# A nanobody interface on a putative quinol monooxygenase

The target was a putative quinol monooxygenase from Alphaproteobacteria, possibly a single domain of the protein. The binder was a 112-residue nanobody.

Target sequence: MFAVTVTFQVDPSQITPFKAAMRINAQSTLTQEEGCRQFDVCTTPERPSEVFLYEIYDNEAAFKSHMTTSHFEAFGQATKGMVISKDVKLFSEVQR

Starting nanobody: EVQLVESGGGLVQAGGSLRLSCVASGIIRENDLLAWYRQPPGNERDWVATIQGDSISYADSVKGRFTVSRDNAKNTLYLQMNSLEPEDTATYYCWDYQRFIWGQGTLVTVSS

Structure prediction before any mutation:
């Protein structure tokens, strides 16, 4: 298994459309990518413009293929200019 | 707006070497997730290599032959390709995951 964490800091004026676009991306990833096992979109009221992703893939190659999907490209286009910062961490070992 | 421009592609014989460059118009930071992908003629875009800080990974098909590196002072990502095979023929793309930007690509043709 291969885990990916992403923390977005989103323009506060654009958080609502960002979350809508992310919901579509998460649903498309889970339904269209056989190599995606889990895709959680996490938020908290205390940090309303922060969005955290927890993603689990079969392996590293499955995550790298995710970046070439049409739904990921659509997400990128829909959210252009909305993101203040994006922090990505990759984990090659996942123990449950 | 940051843009990525690849260069260094061309025609090379099997067994040869090429070095690709990808120049960003903006600042590349140490922990930015940057990658090379390639698209063989008539096929989908495939992952080649990724670099983030000190972490480097390669697709199995290129391990030991390709080396990714970067020069943050020049905002440039490199791909050194050695022992090229006809199967390496593709358009090579630079990818910036942080900014969701693809380059325009550079064509590499490996003749037998």
């Amino acid at each position: 298994m291969f885990a990916v964490t992403v923390t977005f800091q989103v323009d506060p004026s654009q958080i609502t459309p960002f979350k809508a676009a992310m919901r579509i991306n998460a649903q498309s990833t889970l339904t269209q990518e056989e190599g995606c096992r889990q895709f959680d979109v996490c938020t908290t009221p205390e940090r309303p413009s922060e969005v955290f992703l927890y993603e689990i893939y079969d392996n590293e190659a499955a995550f790298k293929s995710h970046m070439t999907t049409s739904h990921f490209e659509a997400f990128g286009q829909a959210t252009k200019g909305m993101v203040i910062s994006k922090d990505v961490k990759l984990f090659s070992e996942v123990q449950r | 707006e940051v843009q990525l421009v690849e260069s260094g592609g061309g025609l090379v014989q099997a067994g040869g070497s090429l070095r690709l460059s990808c120049v960003a118009s903006g600042i590349i930071r140490e922990n930015d997730l940057l990658a090379w992908y390639r698209q063989p003629p008539g096929n989908e875009r495939d992952w080649v290599a990724t670099i983030q800080g000190d972490s480097i990974s390669y697709a199995d098909s290129v391990k030991g032959r390709f080396t990714v590196s970067r020069d943050n002072a020049k905002n440039t990502l490199y791909l050194q390709m050695n022992s090229l095979e006809p199967e390496d023929t593709a358009t090579y793309y630079c990818w910036d995951y942080q900014r969701f930007i693809w380059g325009q690509g550079t064509l590499v043709t490996v003749s037998s």

The site on the target combined helical and strand surfaces. The helical part ran from E60 to G76 and included K64 and the hydrophobic F63, M67, F72 and F75, while the strands contributed V6, E55, K86, V88 and L90. Numbering is sequential along each chain and follows no antibody scheme.

All structures and binding changes were computed, and none was measured. Each mutant was built on the best design so far, called the reference, and compared with it.

## CDR3 and the hydrophobic helical face

With W95V, the predicted interaction with the target suffered badly. The binder's W95 had rested against target M67 and F72, and the mutant could not be placed with confidence. Valine was probably too short to cover the surface reached by the indole ring.

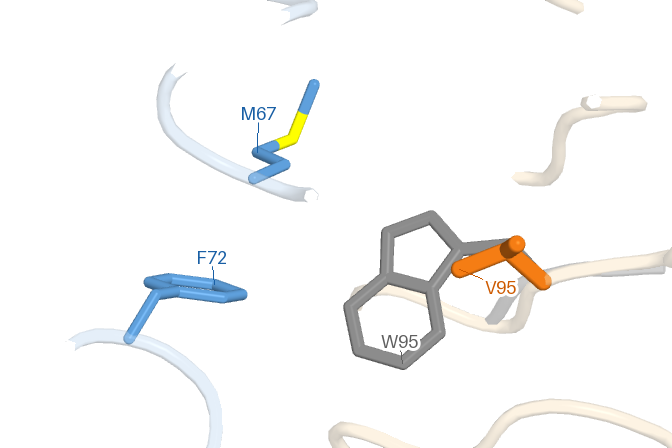
W95V beside target M67 and F72, with the old side chain in gray, the new one in orange and target residues in blue. Throughout, dashed lines are the polar contacts of just the one model drawn; some don't hold up in repeat predictions, and the text doesn't count them.

F100N left predicted affinity greatly diminished versus the reference. The binder's phenylalanine had lain against target F72, E73 and G76, and no reliable pose emerged with asparagine. A small polar amide appeared to be a poor match for this largely nonpolar patch.

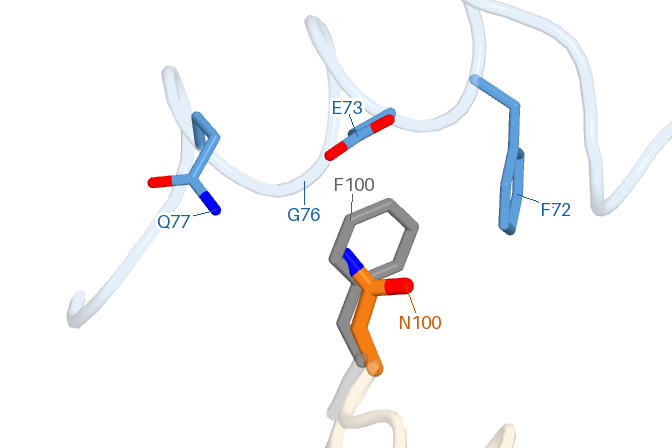
F100N with target F72, E73, G76 and Q77.

## CDR2 near target E60

When it came to S57Y, modelled binding got much worse. The binder's S57 had hydrogen-bonded to target E60, whereas the mutant's placement was uncertain. Tyrosine also carries a hydroxyl, but its bulky ring may have held that group too far out to make the same bond.

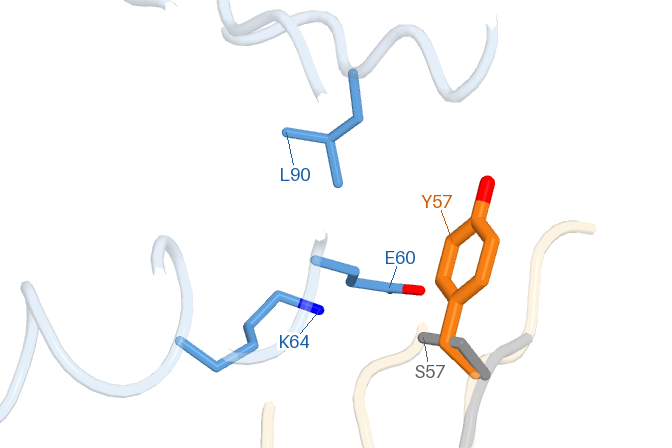
S57Y laid onto the reference pose, near target E60, K64 and L90.

## CDR3 between strand and helix

Versus the reference, Q98N+R99N was predicted to be the stronger binder, and it became the new reference. The binder's N98 kept the hydrogen bond that glutamine had made to the backbone of target K86, while position 99 had no lasting contact before or after. Elsewhere, framework R45 gained a contact with target T68. A shorter amide may have made the same bond with less flexibility to lose, but neither replacement was tested alone.

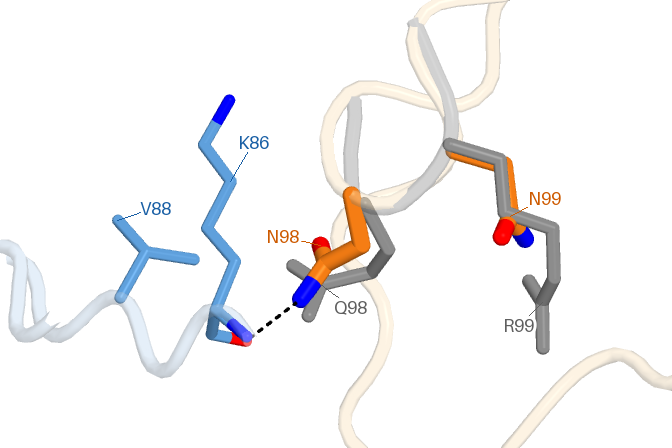
Q98N+R99N near target K86 and V88.

For the binder carrying F100M, the computed association was favored over the reference, and the replacement was carried forward. Methionine still touched target F72 and G76 but exchanged the contact with E73 for one with F75. Its flexible, nonpolar chain probably fitted the target's aromatic rings better than the rigid phenylalanine had.

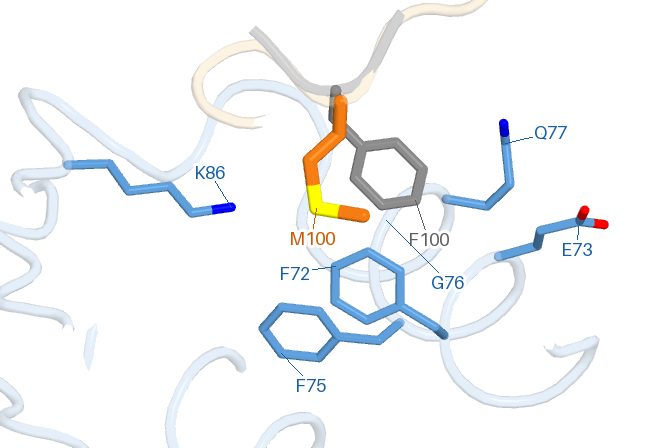
F100M among target F72, E73, F75 and G76.

## Across the CDR loops

With I28L, the predicted interaction was essentially unaffected, so the reference stood. Neither side chain at this CDR1 position made a persistent contact with the target, consistent with a neutral exchange of similar residues.

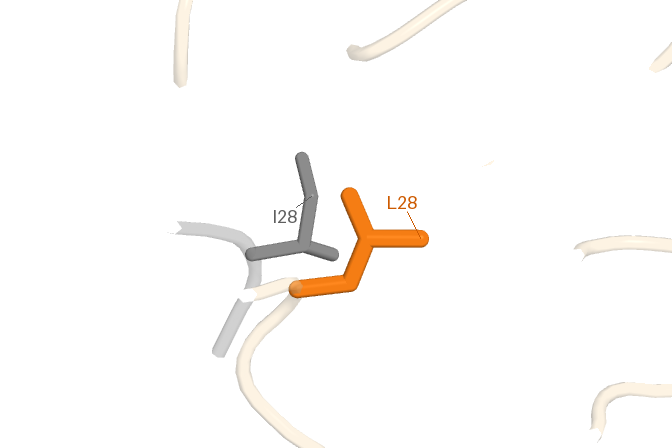
I28L, with no target residue near enough to draw.

S57K+Y97V sharply diminished predicted affinity. In the reference, the binder's S57 hydrogen-bonded to target E60, while Y97 nestled against target F63, M67, F72, K86 and V88 and made a backbone hydrogen bond to K86. The mutant gave no dependable pose. Valine could hardly have filled the tyrosine's space, although this pair alone could not assign the loss to either replacement.

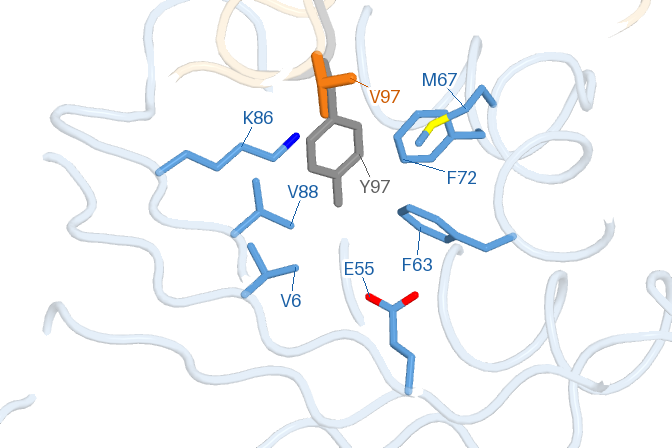
Y97V laid onto the reference pose, among target F63, M67, F72, K86 and V88.

As for T50V+M100L, modelled binding got far worse. The binder's T50 had both touched and hydrogen-bonded to target K64, and M100 had covered target F72, F75 and G76. No trustworthy pose showed what the new residues did. Valine removed a hydroxyl and leucine put a branch in a previously unbranched chain, so either or both could have been responsible.

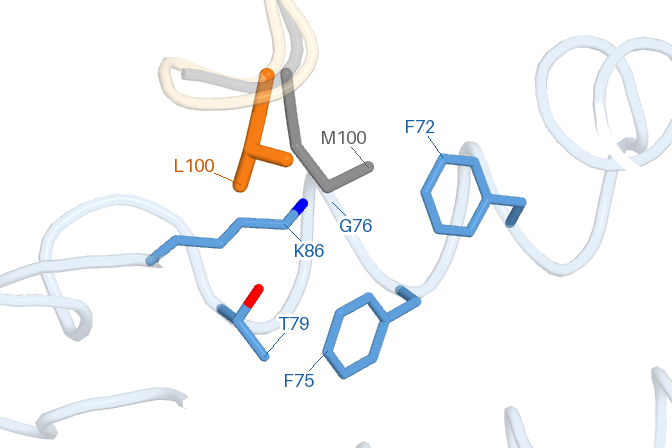
M100L laid onto the reference pose, beside target F72, F75 and G76.

Against the reference, D54G was predicted to be about as good a binder, and it was not retained. This CDR2 position had no steady hold on the target as either aspartate or glycine, which suggested that its charge contributed little.

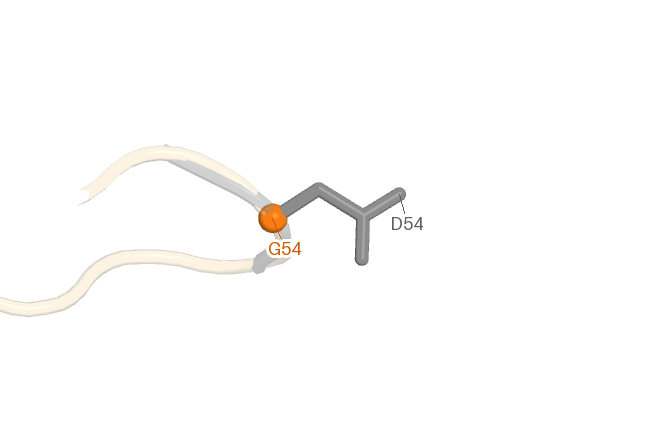
D54G, with no target residue close enough to appear.

For the binder carrying S57K alone, the computed association was disfavored relative to the reference. Lysine formed a salt bridge with target E60 in place of the serine's hydrogen bond, and binder L33 picked up target F63. However, binder W47 lost its packing against target E60, as did binder T50 against target K64. As with tyrosine, a larger residue seemed to disturb the local fit, here despite a complementary charge. The loss was milder than with S57K+Y97V, implying that Y97V had added to the damage there.

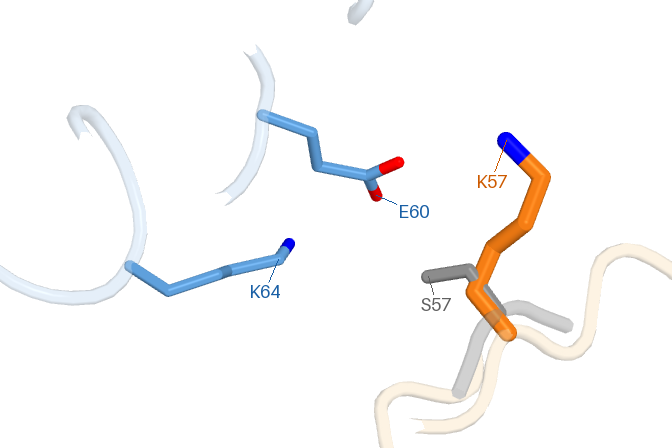
S57K beside target E60 and K64.

## CDR3 and CDR1 along the target strand

With Y97M, the predicted interaction suffered. Methionine preserved the backbone hydrogen bond to target K86 and the contacts with target F63, M67 and V88, but it no longer packed against F72 or K86. Binder L33 also lost touch with target V88. This pocket apparently called for the breadth of a ring as well as hydrophobicity.

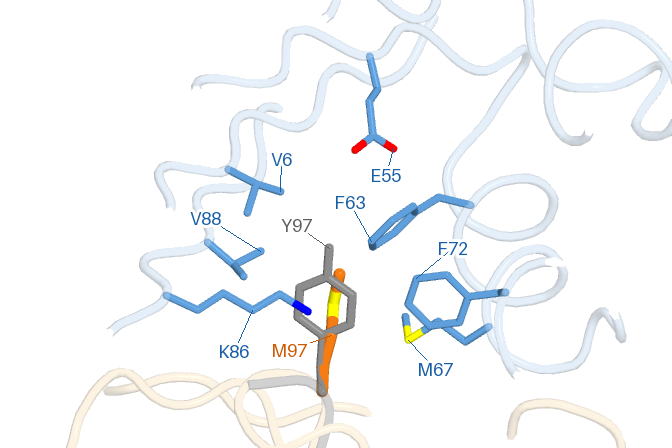
Y97M among target F63, M67, F72, K86 and V88.

N98A left predicted affinity far below that of the reference. Alanine could not make the asparagine's hydrogen bond to the backbone of target K86 and only grazed that residue, while neighboring binder Y97 lost its contact with target F63. Glutamine and asparagine had both made this bond, which probably helped hold CDR3 in position.

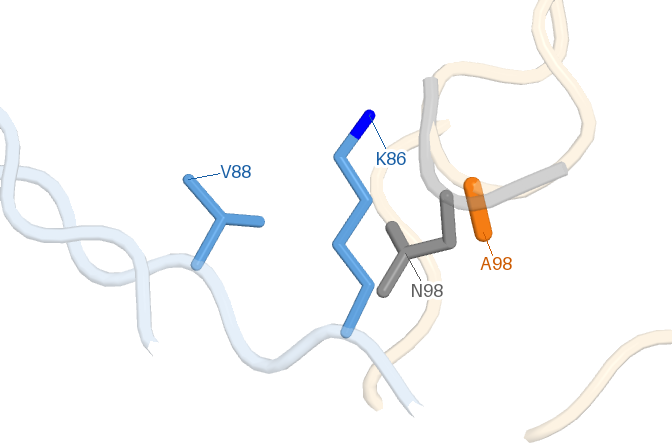
N98A near target K86 and V88.

In the case of L33I+Y97F, modelled binding got much worse. Binder L33 had leaned on target V88 and L90, and Y97 had bridged the helical and strand surfaces. The mutant could not be positioned reliably, so its contacts offered no explanation. Shifting a branch point and removing a hydroxyl looked conservative, but the two were not tolerated together.

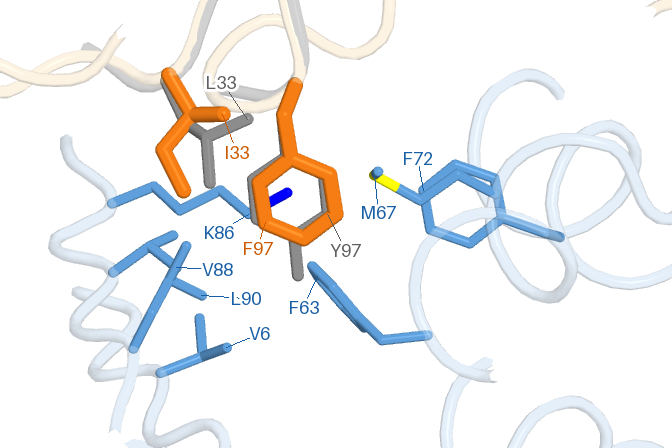
L33I+Y97F with target F63, M67, F72, V88 and L90.

Compared with the reference, L33P+Y97F was predicted to be by far the weaker binder. The same reference contacts were at stake, and again no convincing pose emerged. Proline may have distorted the CDR1 backbone. Both pairs shared Y97F, making the missing hydroxyl another possible cause, but that replacement was never isolated.

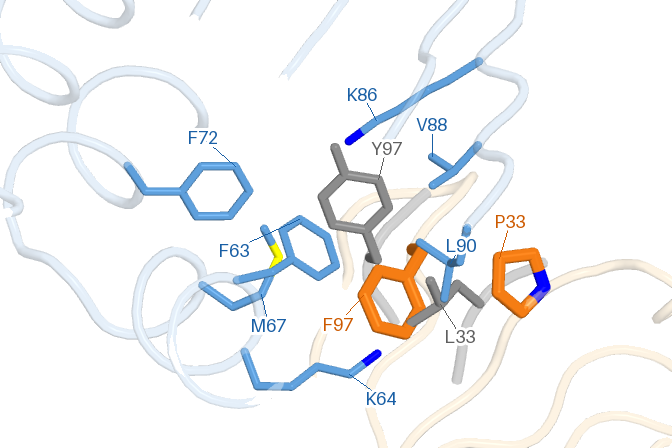
L33P+Y97F with target F63, K64, M67, F72, V88 and L90.

## CDR2 near target K64

For the binder carrying T50S, the computed association was favored, and this mutant became the reference. Serine kept the hydrogen bond to target K64 but gave up threonine's packing against it, while binder L33 shifted from target V88 to F63. The hydroxyl appeared to be the useful part, and removing the methyl group may have let the surfaces settle better.

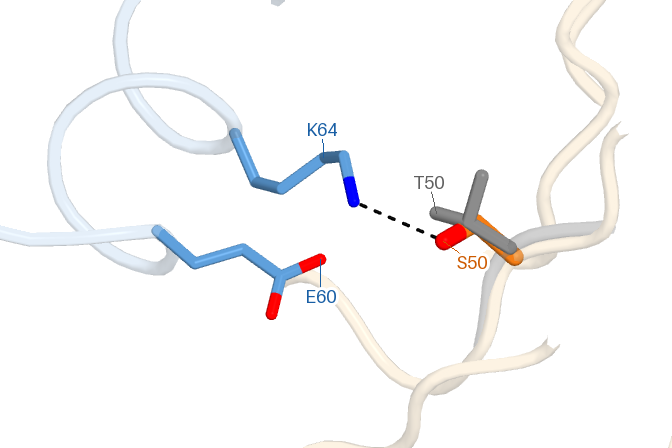
T50S beside target E60 and K64.

With S50R, the predicted interaction suffered. Arginine reached target E60, K64 and L90 and formed a salt bridge with E60, but it lost the hydrogen bond to K64 and brought a positive charge close to that lysine. The repulsion and the missing bond probably outweighed the added contacts.

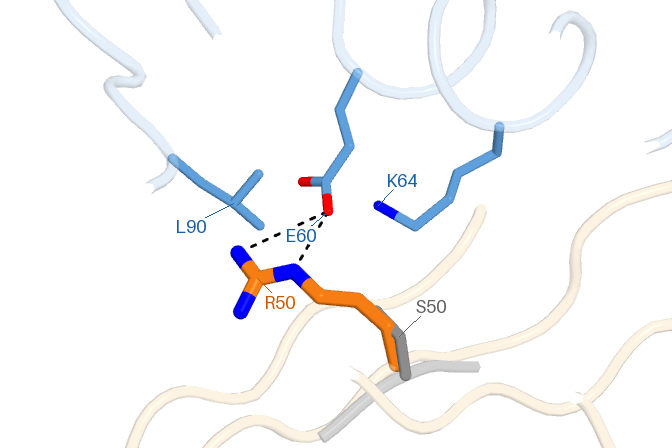
S50R among target E60, K64 and L90.

## The whole interface

The best design overall carried T50S+Q98N+R99N+F100M. It was predicted to bind far better than the starting nanobody, and its interface was modelled with confidence.

Final nanobody: EVQLVESGGGLVQAGGSLRLSCVASGIIRENDLLAWYRQPPGNERDWVASIQGDSISYADSVKGRFTVSRDNAKNTLYLQMNSLEPEDTATYYCWDYNNMIWGQGTLVTVSS

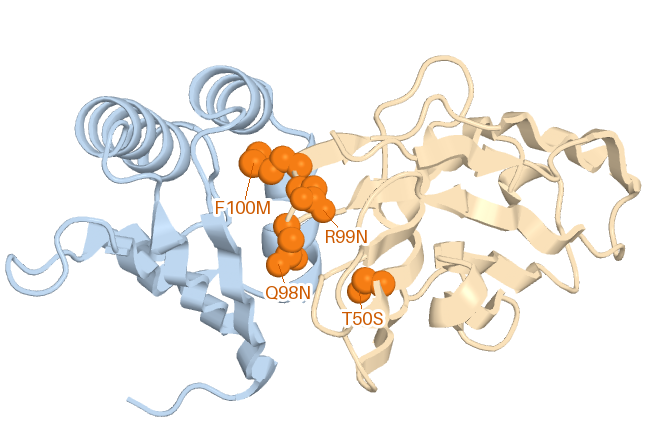
The final complex, with the target in pale blue, the binder in pale orange and side chains that differ from the start as orange spheres.

The predictions favored a binder that covered the target's hydrophobic face with large aromatics, W95 and Y97, and a flexible nonpolar methionine at 100. Around that core they favored compact hydrogen-bonding residues: an amide at binder position 98 for the backbone of target K86, and serines at 50 and 57 for target K64 and E60, respectively. Binder L33 was changed only alongside Y97, so keeping it was the cautious choice. Binder Y37, R45, W47, Q52 and W102 also contacted the target but were never varied, while the replacements at 28 and 54 made little difference.

The predictions disfavored smaller nonaromatic residues at binder positions 95 and 97, a polar amide at 100 and loss of the amide at 98. They also disfavored bulky or positively charged side chains at 50 and 57, even those that gained a salt bridge with target E60.